Designing a nanobody against a bacterial TusA family sulfurtransferase

The target is a bacterial sulfurtransferase TusA family protein: MNPEREITATKNLRGVNCPMNLVYTKVAMAALKPGEVLEIILDNGPPINNVPGSVKKEGHEVLSQTQLTDGAWSVLVRKSPQTPKSP

The starting nanobody, numbered sequentially rather than by an antibody scheme: QVQLVESGGGSVQAGGSLRLSCAASGQTSSLYYMGWFRQAPGKEREGVAALTIELGLRYYADSVKGRFTVSLDNAKNTVYLQMNSLKPEDTALYYCAAAKKGWVFVGPGRTPDYWGQGTQVTVSA

The two are predicted to dock like this:
Amino acid sequence: MNPEREITATKNLRGVNCPMNLVYTKVAMAALKPGEVLEIILDNGPPINNVPGSVKKEGHEVLSQTQLTDGAWSVLVRKSPQTPKSP
Amino acid sequence: QVQLVESGGGSVQAGGSLRLSCAASGQTSSLYYMGWFRQAPGKEREGVAALTIELGLRYYADSVKGRFTVSLDNAKNTVYLQMNSLKPEDTALYYCAAAKKGWVFVGPGRTPDYWGQGTQVTVSA
Repeated sequence: MNPEREITATKNLRGVNCPMNLVYTKVAMAALKPGEVLEIILDNGPPINNVPGSVKKEGHEVLSQTQLTDGAWSVLVRKSPQTPKSP
Repeated sequence: QVQLVESGGGSVQAGGSLRLSCAASGQTSSLYYMGWFRQAPGKEREGVAALTIELGLRYYADSVKGRFTVSLDNAKNTVYLQMNSLKPEDTALYYCAAAKKGWVFVGPGRTPDYWGQGTQVTVSA
């Protein structure tokens, strides 16, 4: 377990179904600088099954997916870096 | 309804340390994060530090990174702000703040759901 992880923002998408959760995720990611980390909170089921994959297709890195006690998921995503070391 | 009560403010010379506390009471199980904002006279309120309650994910403003540490005592529903290497520019009214689980993009510029009354921190040169 990572002892500490910093985030730049958190976006709570509980109760938001596809495709709107993807739209909101893309808007939130657009506001980040490369290397910054967004927490996205997603419902169990279709949201957690689909949103992380779409984020990867956009070129961003999914750092973790952790289920919360209420059944929702905390997903950490790093904005695609623009530094010399490419994924 | 959640109530937030800050304590630990005071006066200190530059380079000194202070520890702020914020006790939460009421429906605290509804909270997703707690943190600290500050407002200096004539300036807008700004986010200082915050953490998510369940996972301990942390946010710090660039101006305080490396000097301030936010932490949580879940048993007491209390969040702390350890402020080290204080500068005169840190002088402000410090507010505890919290946001509910059912809400909302959190980051710079976002307004939390609950606020404390504030505790004054004054750092003299």

Nothing here is measured at the bench; all structures and effects on binding are computed predictions.

1. How do R58→T and V104→I change the nanobody's affinity? Result: they are predicted to leave it about unchanged, so the starting design remains the running best. In CDR2, residue 58 hydrogen-bonds to target R5 and I7 backbone to backbone, which threonine also manages. In CDR3, residue 104 gives up only a glancing contact with target N12.

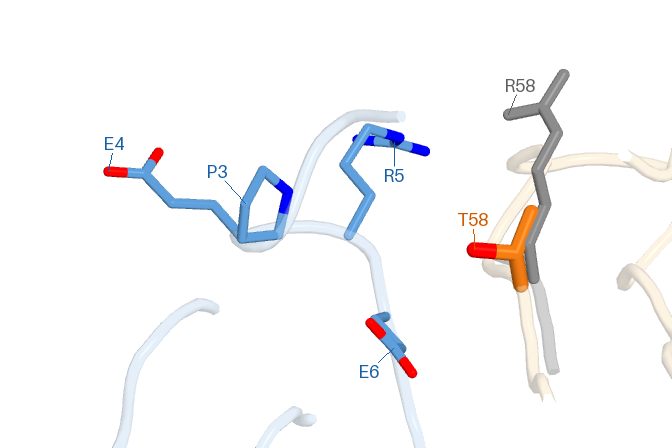
R58→T near target P3, E4, R5 and E6, with the old side chain gray, the new one orange and target residues blue. Each close-up shows one of several predicted models, with close polar atoms joined by dashes; the text counts only contacts that most of the models share.

2. Is the nanobody a worse binder after L57→I and F105→Y? Result: yes, far worse by prediction, and both are dropped. L57 had nestled against target R5, I7, E39 and L76, and F105 against target K11. The mutant cannot be placed reliably, so contacts cannot tell us which mutation hurts.

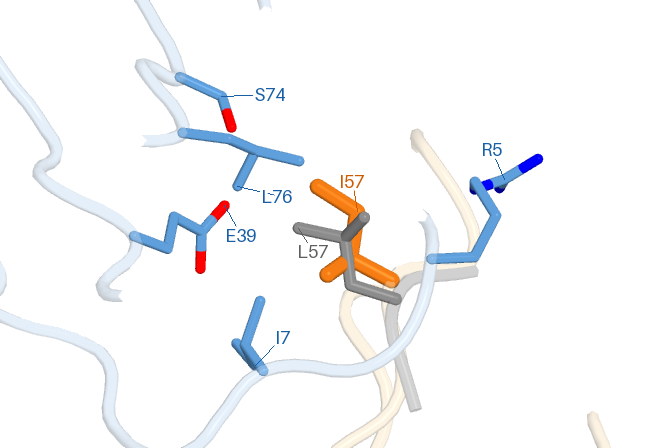
L57→I among target R5, I7, E39, S74 and L76.

3. Are L55→Y, R58→K and F105→Y bad news for binding? Result: yes, predicted binding falls steeply, and the mutant is discarded. L55 had rested on target T66 and L68, but no dependable pose emerges now. F105→Y is shared with the previous mutant, which makes it a suspect without proving anything.

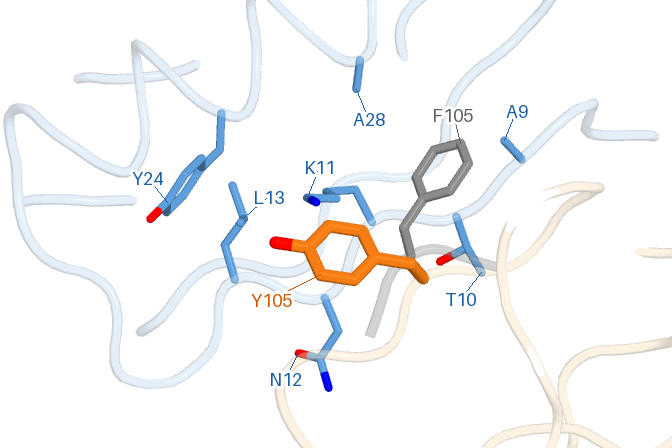
F105→Y laid onto the earlier design's pose, near target K11, Y24 and A28.

4. Does Y33→V at least match the running best? Result: yes, it is predicted to surpass it, and takes its place. The CDR1 tyrosine had no stable contact, whereas valine sits against target T10, on a strand. The pose shifts, and binder Y32 leaves target E39 and I41 to touch and hydrogen-bond with T10. The smaller side chain may let the loop approach that strand.

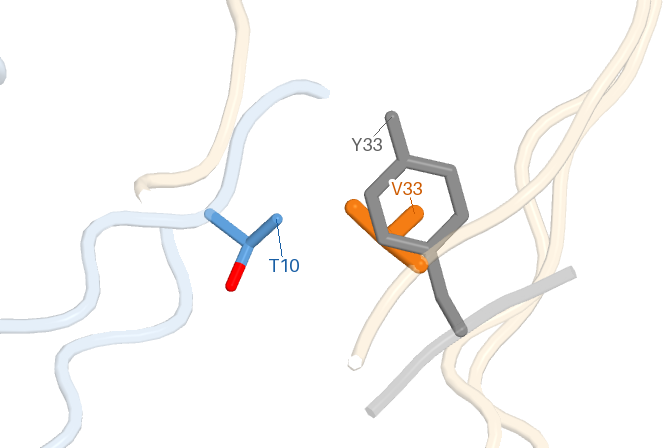
Y33→V beside target T10.

5. Could G56→F weaken the interaction? Result: yes, the predicted loss is large, so glycine stays. This CDR2 glycine only brushes target E4, and phenylalanine finds no lasting partner, while binder Y32 loses its hydrogen bonds to target T10 and N12. The loop may need glycine's small size or backbone freedom.

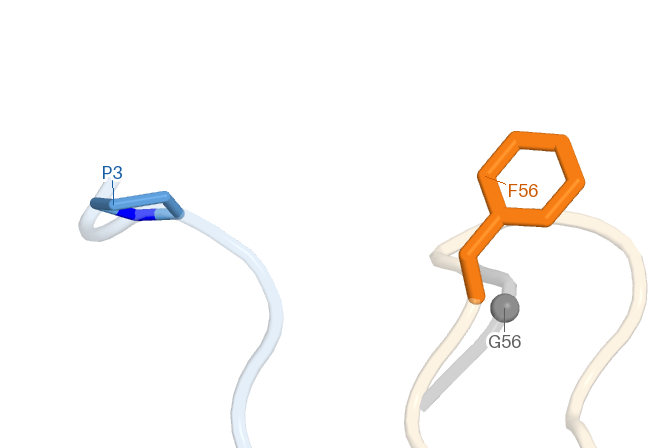
G56→F beside target P3.

6. Is binding lost with F105→K? Result: yes, predicted binding declines sharply, and the mutation is rejected. In the current pose, F105 lies against target I7, T8 and A9 and bonds to the T8 backbone. Lysine keeps only the packing on T8, and binder V33 and Y32 loosen their hold on target T10. This pose seems to depend on the contacts phenylalanine supplies.

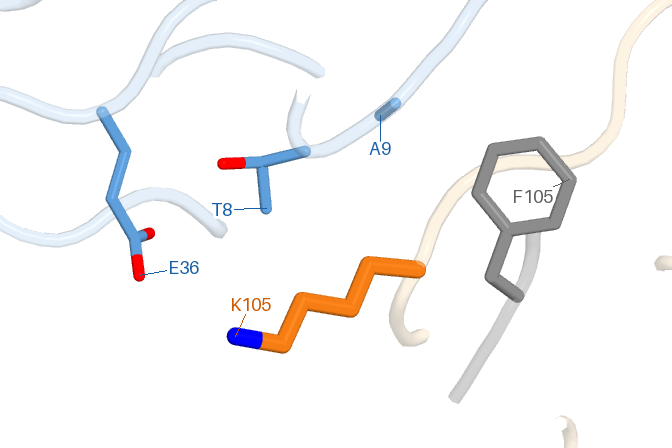
F105→K near target T8, A9 and E36, with the old binder laid onto the new pose.

7. What do K101→P and V106→L do to affinity? Result: they are predicted to raise it, giving a new running best. Residue 101 trades a backbone hydrogen bond with target N12 for packing against it. Where valine grazed target T8, leucine covers I7, T8 and A9 and forms a backbone hydrogen bond with T8. The pose shifts again, returning binder Y32 to target E39 and I41. Leucine's reach and proline's rigidity could both contribute.

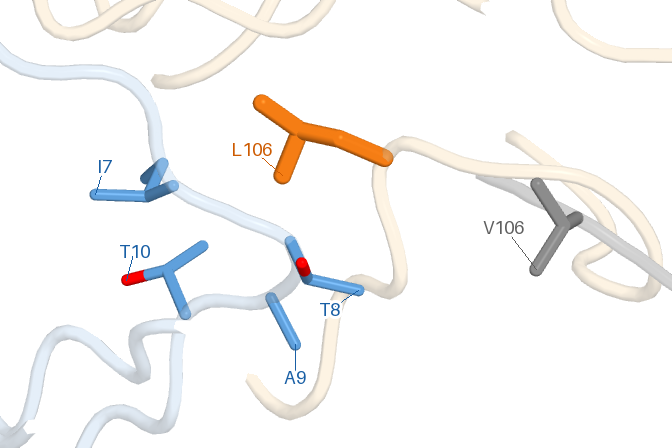
V106→L near target I7, T8, A9 and T10, with the old binder laid onto the new pose.

8. Do Y59→W and P101→A make a worse binder than the running best? Result: yes, modelled binding is worse, and neither is kept. Tryptophan, like tyrosine, only skims target I7. Alanine still meets target N12, but binder V104 stops packing against target T10. A looser CDR3 is one possible cause, though the mutations are not tested separately.

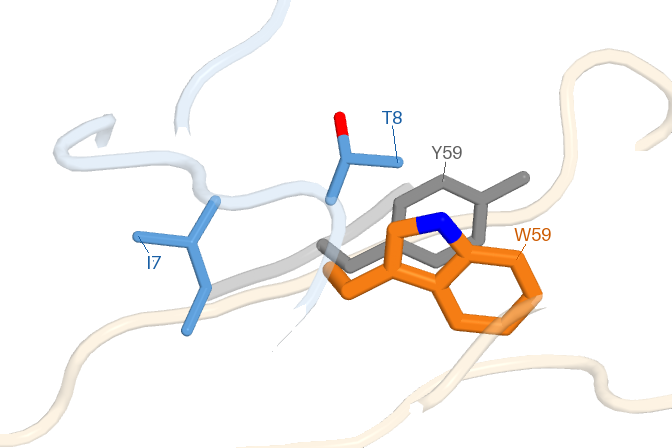
Y59→W beside target I7 and T8.

9. Is V104→I alone bad news? Result: it is predicted to be neither good nor bad, so valine stays. Both residues lean on target T10 and hydrogen-bond to its backbone through their own. The extra carbon appears to add little.

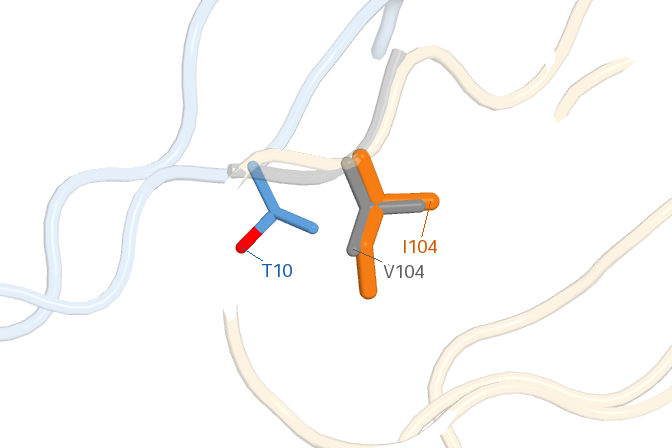
V104→I beside target T10.

10. Does a mutant with L55→Y and R58→A clear the bar set by the running best? Result: no, it falls far short in the prediction and is set aside. L55 had contacted target T66 and L68, and R58 the backbone of target R5 and I7; the mutant has no trustworthy pose. Both Y55 mutants so far fare badly, hinting that the ring is too bulky, although each carries other changes.

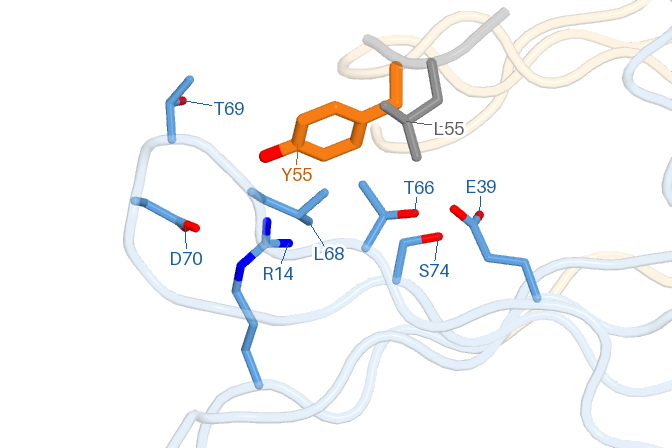
L55→Y near target E39, T66, L68 and T69.

11. Could F105→L and P108→D weaken the interaction? Result: unlikely; they are expected to strengthen it, and both are carried forward. F105 had touched target T8, A9, A31 and L32, while leucine keeps only T8. Binder W103 gains the target's helix residue A31 but loses L38, and binder L106 loses target A9. Residue 108 has no steady contact before or after, so the contacts do not readily explain the gain.

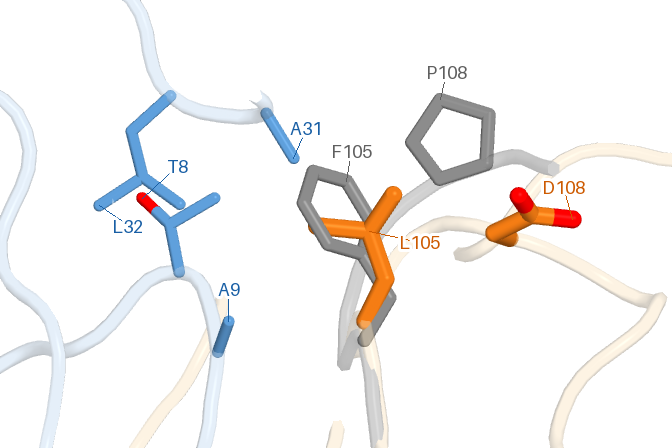
F105→L and P108→D, with target T8, A9, A31 and L32.

12. Is binding lost with L57→W, V104→I and P112→I? Result: no, predicted binding improves, and all three join the running best. Tryptophan keeps leucine's contacts with target I7, E39 and L76, reaches R5, and hydrogen-bonds to E39 and S74. A broad ring with a polar NH plausibly suits this partly greasy, partly polar patch. I104 behaves as valine did and residue 112 stays off the target, though no mutant isolates W57.

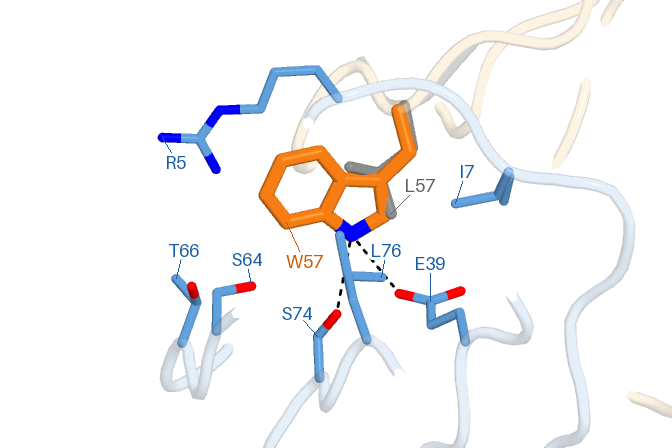
L57→W among target R5, I7, E39, S74 and L76.

13. How do L55→T, P101→Y and L105→F change affinity? Result: they are predicted to lower it greatly, and none is kept. Threonine leaves target T66 and bonds to target R5 and E39, Y101 bonds to the backbone of target N12, and F105 adds target A9. Binder E54 swaps its hydrogen bonds with target T69 for a salt bridge to target R14. The rearranged CDR2 may cost more than the new contacts repay.

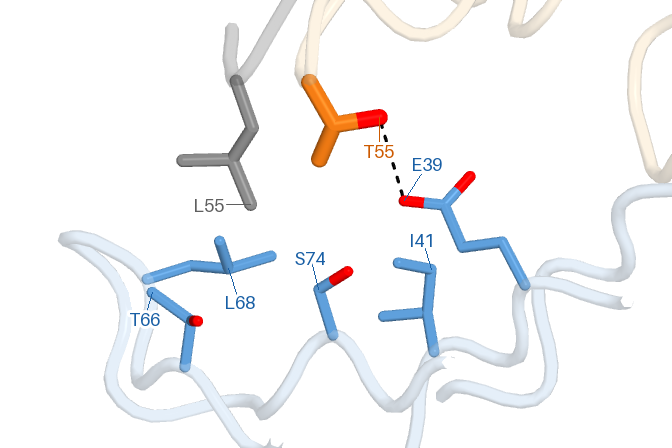
L55→T near target E39, I41, T66 and L68.

14. Is the nanobody a worse binder after I104→P? Result: yes, computed binding is much worse, so isoleucine stays. Proline retains the packing and a backbone hydrogen bond with target T10, but neighboring binder W103 comes away from target A9, T10 and A31. Proline's constrained backbone probably misplaces that tryptophan.

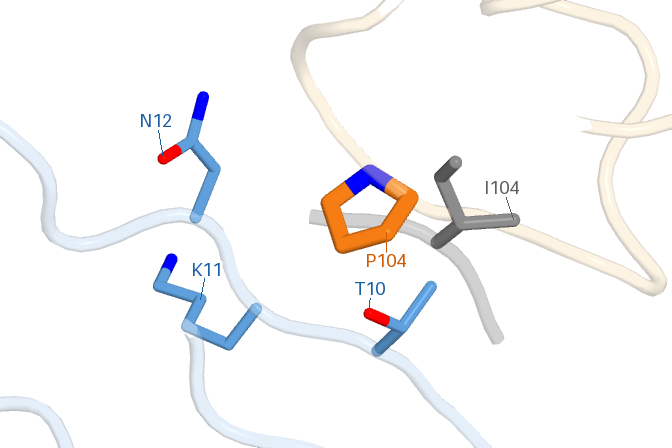
I104→P beside target T10, K11 and N12.

15. Do R58→Y and G102→L spell trouble for binding? Result: yes, a large drop is predicted, and the running best stands. Both positions keep their backbone hydrogen bonds, 58 with target R5 and I7 and 102 with target N12. Tyrosine even adds contacts with target M1, N2, R5 and E6. The contacts do not explain the loss; strain from replacing glycine is one guess.

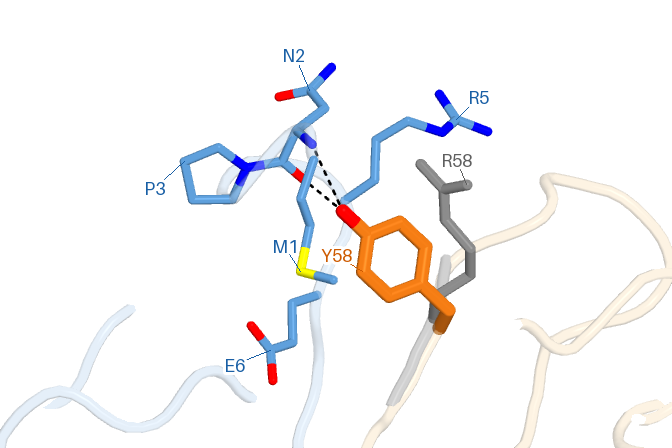
R58→Y near target M1, N2, P3, R5 and E6.

16. Is the L55→I mutant at least as good as the running best? Result: yes, it roughly matches it in predicted binding, and leucine is retained. Isoleucine rests on the same target residues, T66 and L68, suggesting that either medium-sized aliphatic side chain fits.

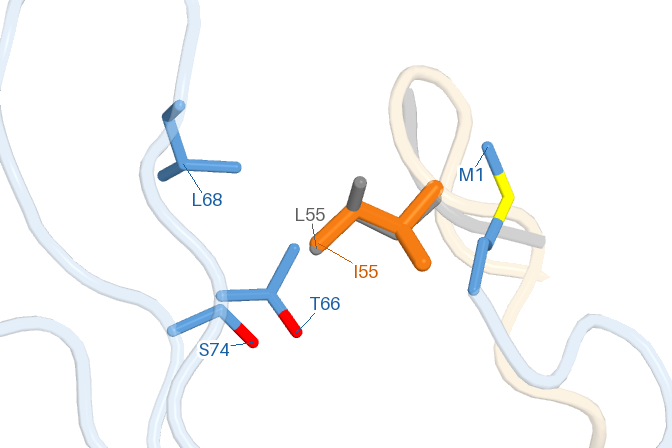
L55→I near target T66, L68 and S74.

17. Could L105→R weaken the interaction? Result: unlikely; predicted binding stays similar, and the running best is unchanged. Arginine exchanges packing on target T8 for a hydrogen bond to the backbone of target A31, while binder L106 moves its packing from target T8 to A9. Lysine fared badly here in an earlier pose, so tolerance of a positive charge seems to depend on the surroundings.

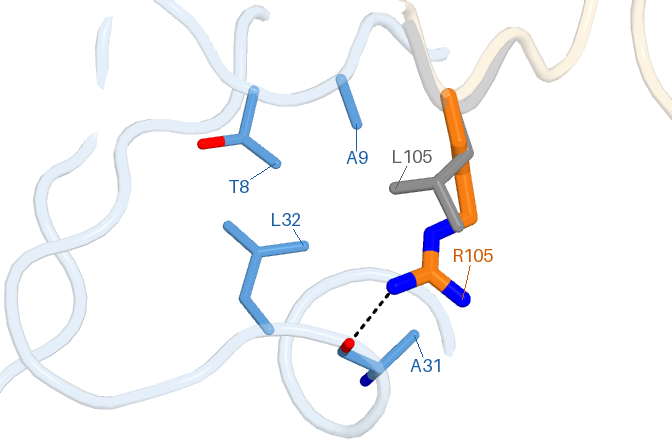
L105→R near target T8, A9, A31 and L32.

The best design overall is mutant 12, predicted to bind far better than the start. It carries Y33→V, L57→W, K101→P, V104→I, F105→L, V106→L, P108→D and P112→I.

Its sequence: QVQLVESGGGSVQAGGSLRLSCAASGQTSSLYVMGWFRQAPGKEREGVAALTIELGWRYYADSVKGRFTVSLDNAKNTVYLQMNSLKPEDTALYYCAAAKPGWILLGDGRTIDYWGQGTQVTVSA

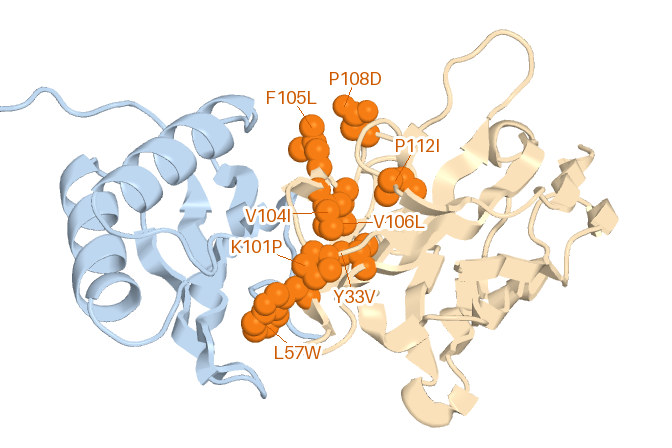
The final complex, with the target pale blue, the binder pale orange and side chains that differ from the start as orange spheres.

What does this target want from a binder? The predictions favor a CDR3 that runs along target residues I7 to N12, with backbone hydrogen bonds from binder G102, I104 and L106 to target N12, T10 and T8 respectively. Nonpolar side chains accompany that pairing: proline at 101, a tryptophan at 103 that reaches the target's helix at A28 and A31, valine or isoleucine at 104, and leucine at 106. In the final pose, position 105 accepts leucine or arginine.

In CDR2, they favor leucine or isoleucine at 55 against target T66 and L68, tryptophan at 57 for both packing and hydrogen bonding, and E54 bonded to target T69. Position 58 works through its backbone, while framework K65 pairs with target E6. In CDR1, valine is preferred to tyrosine at 33, with Y32 on target T10, E39 and I41.

The predictions argue against phenylalanine at 56, proline at 104 and, at least in the earlier pose, lysine at 105. Tyrosine at 55 or 105, threonine at 55 and leucine at 102 are also suspect, though each appears only alongside other mutations. Extra contacts alone do not ensure better predicted binding; preserving the shape of the loops appears to matter as well.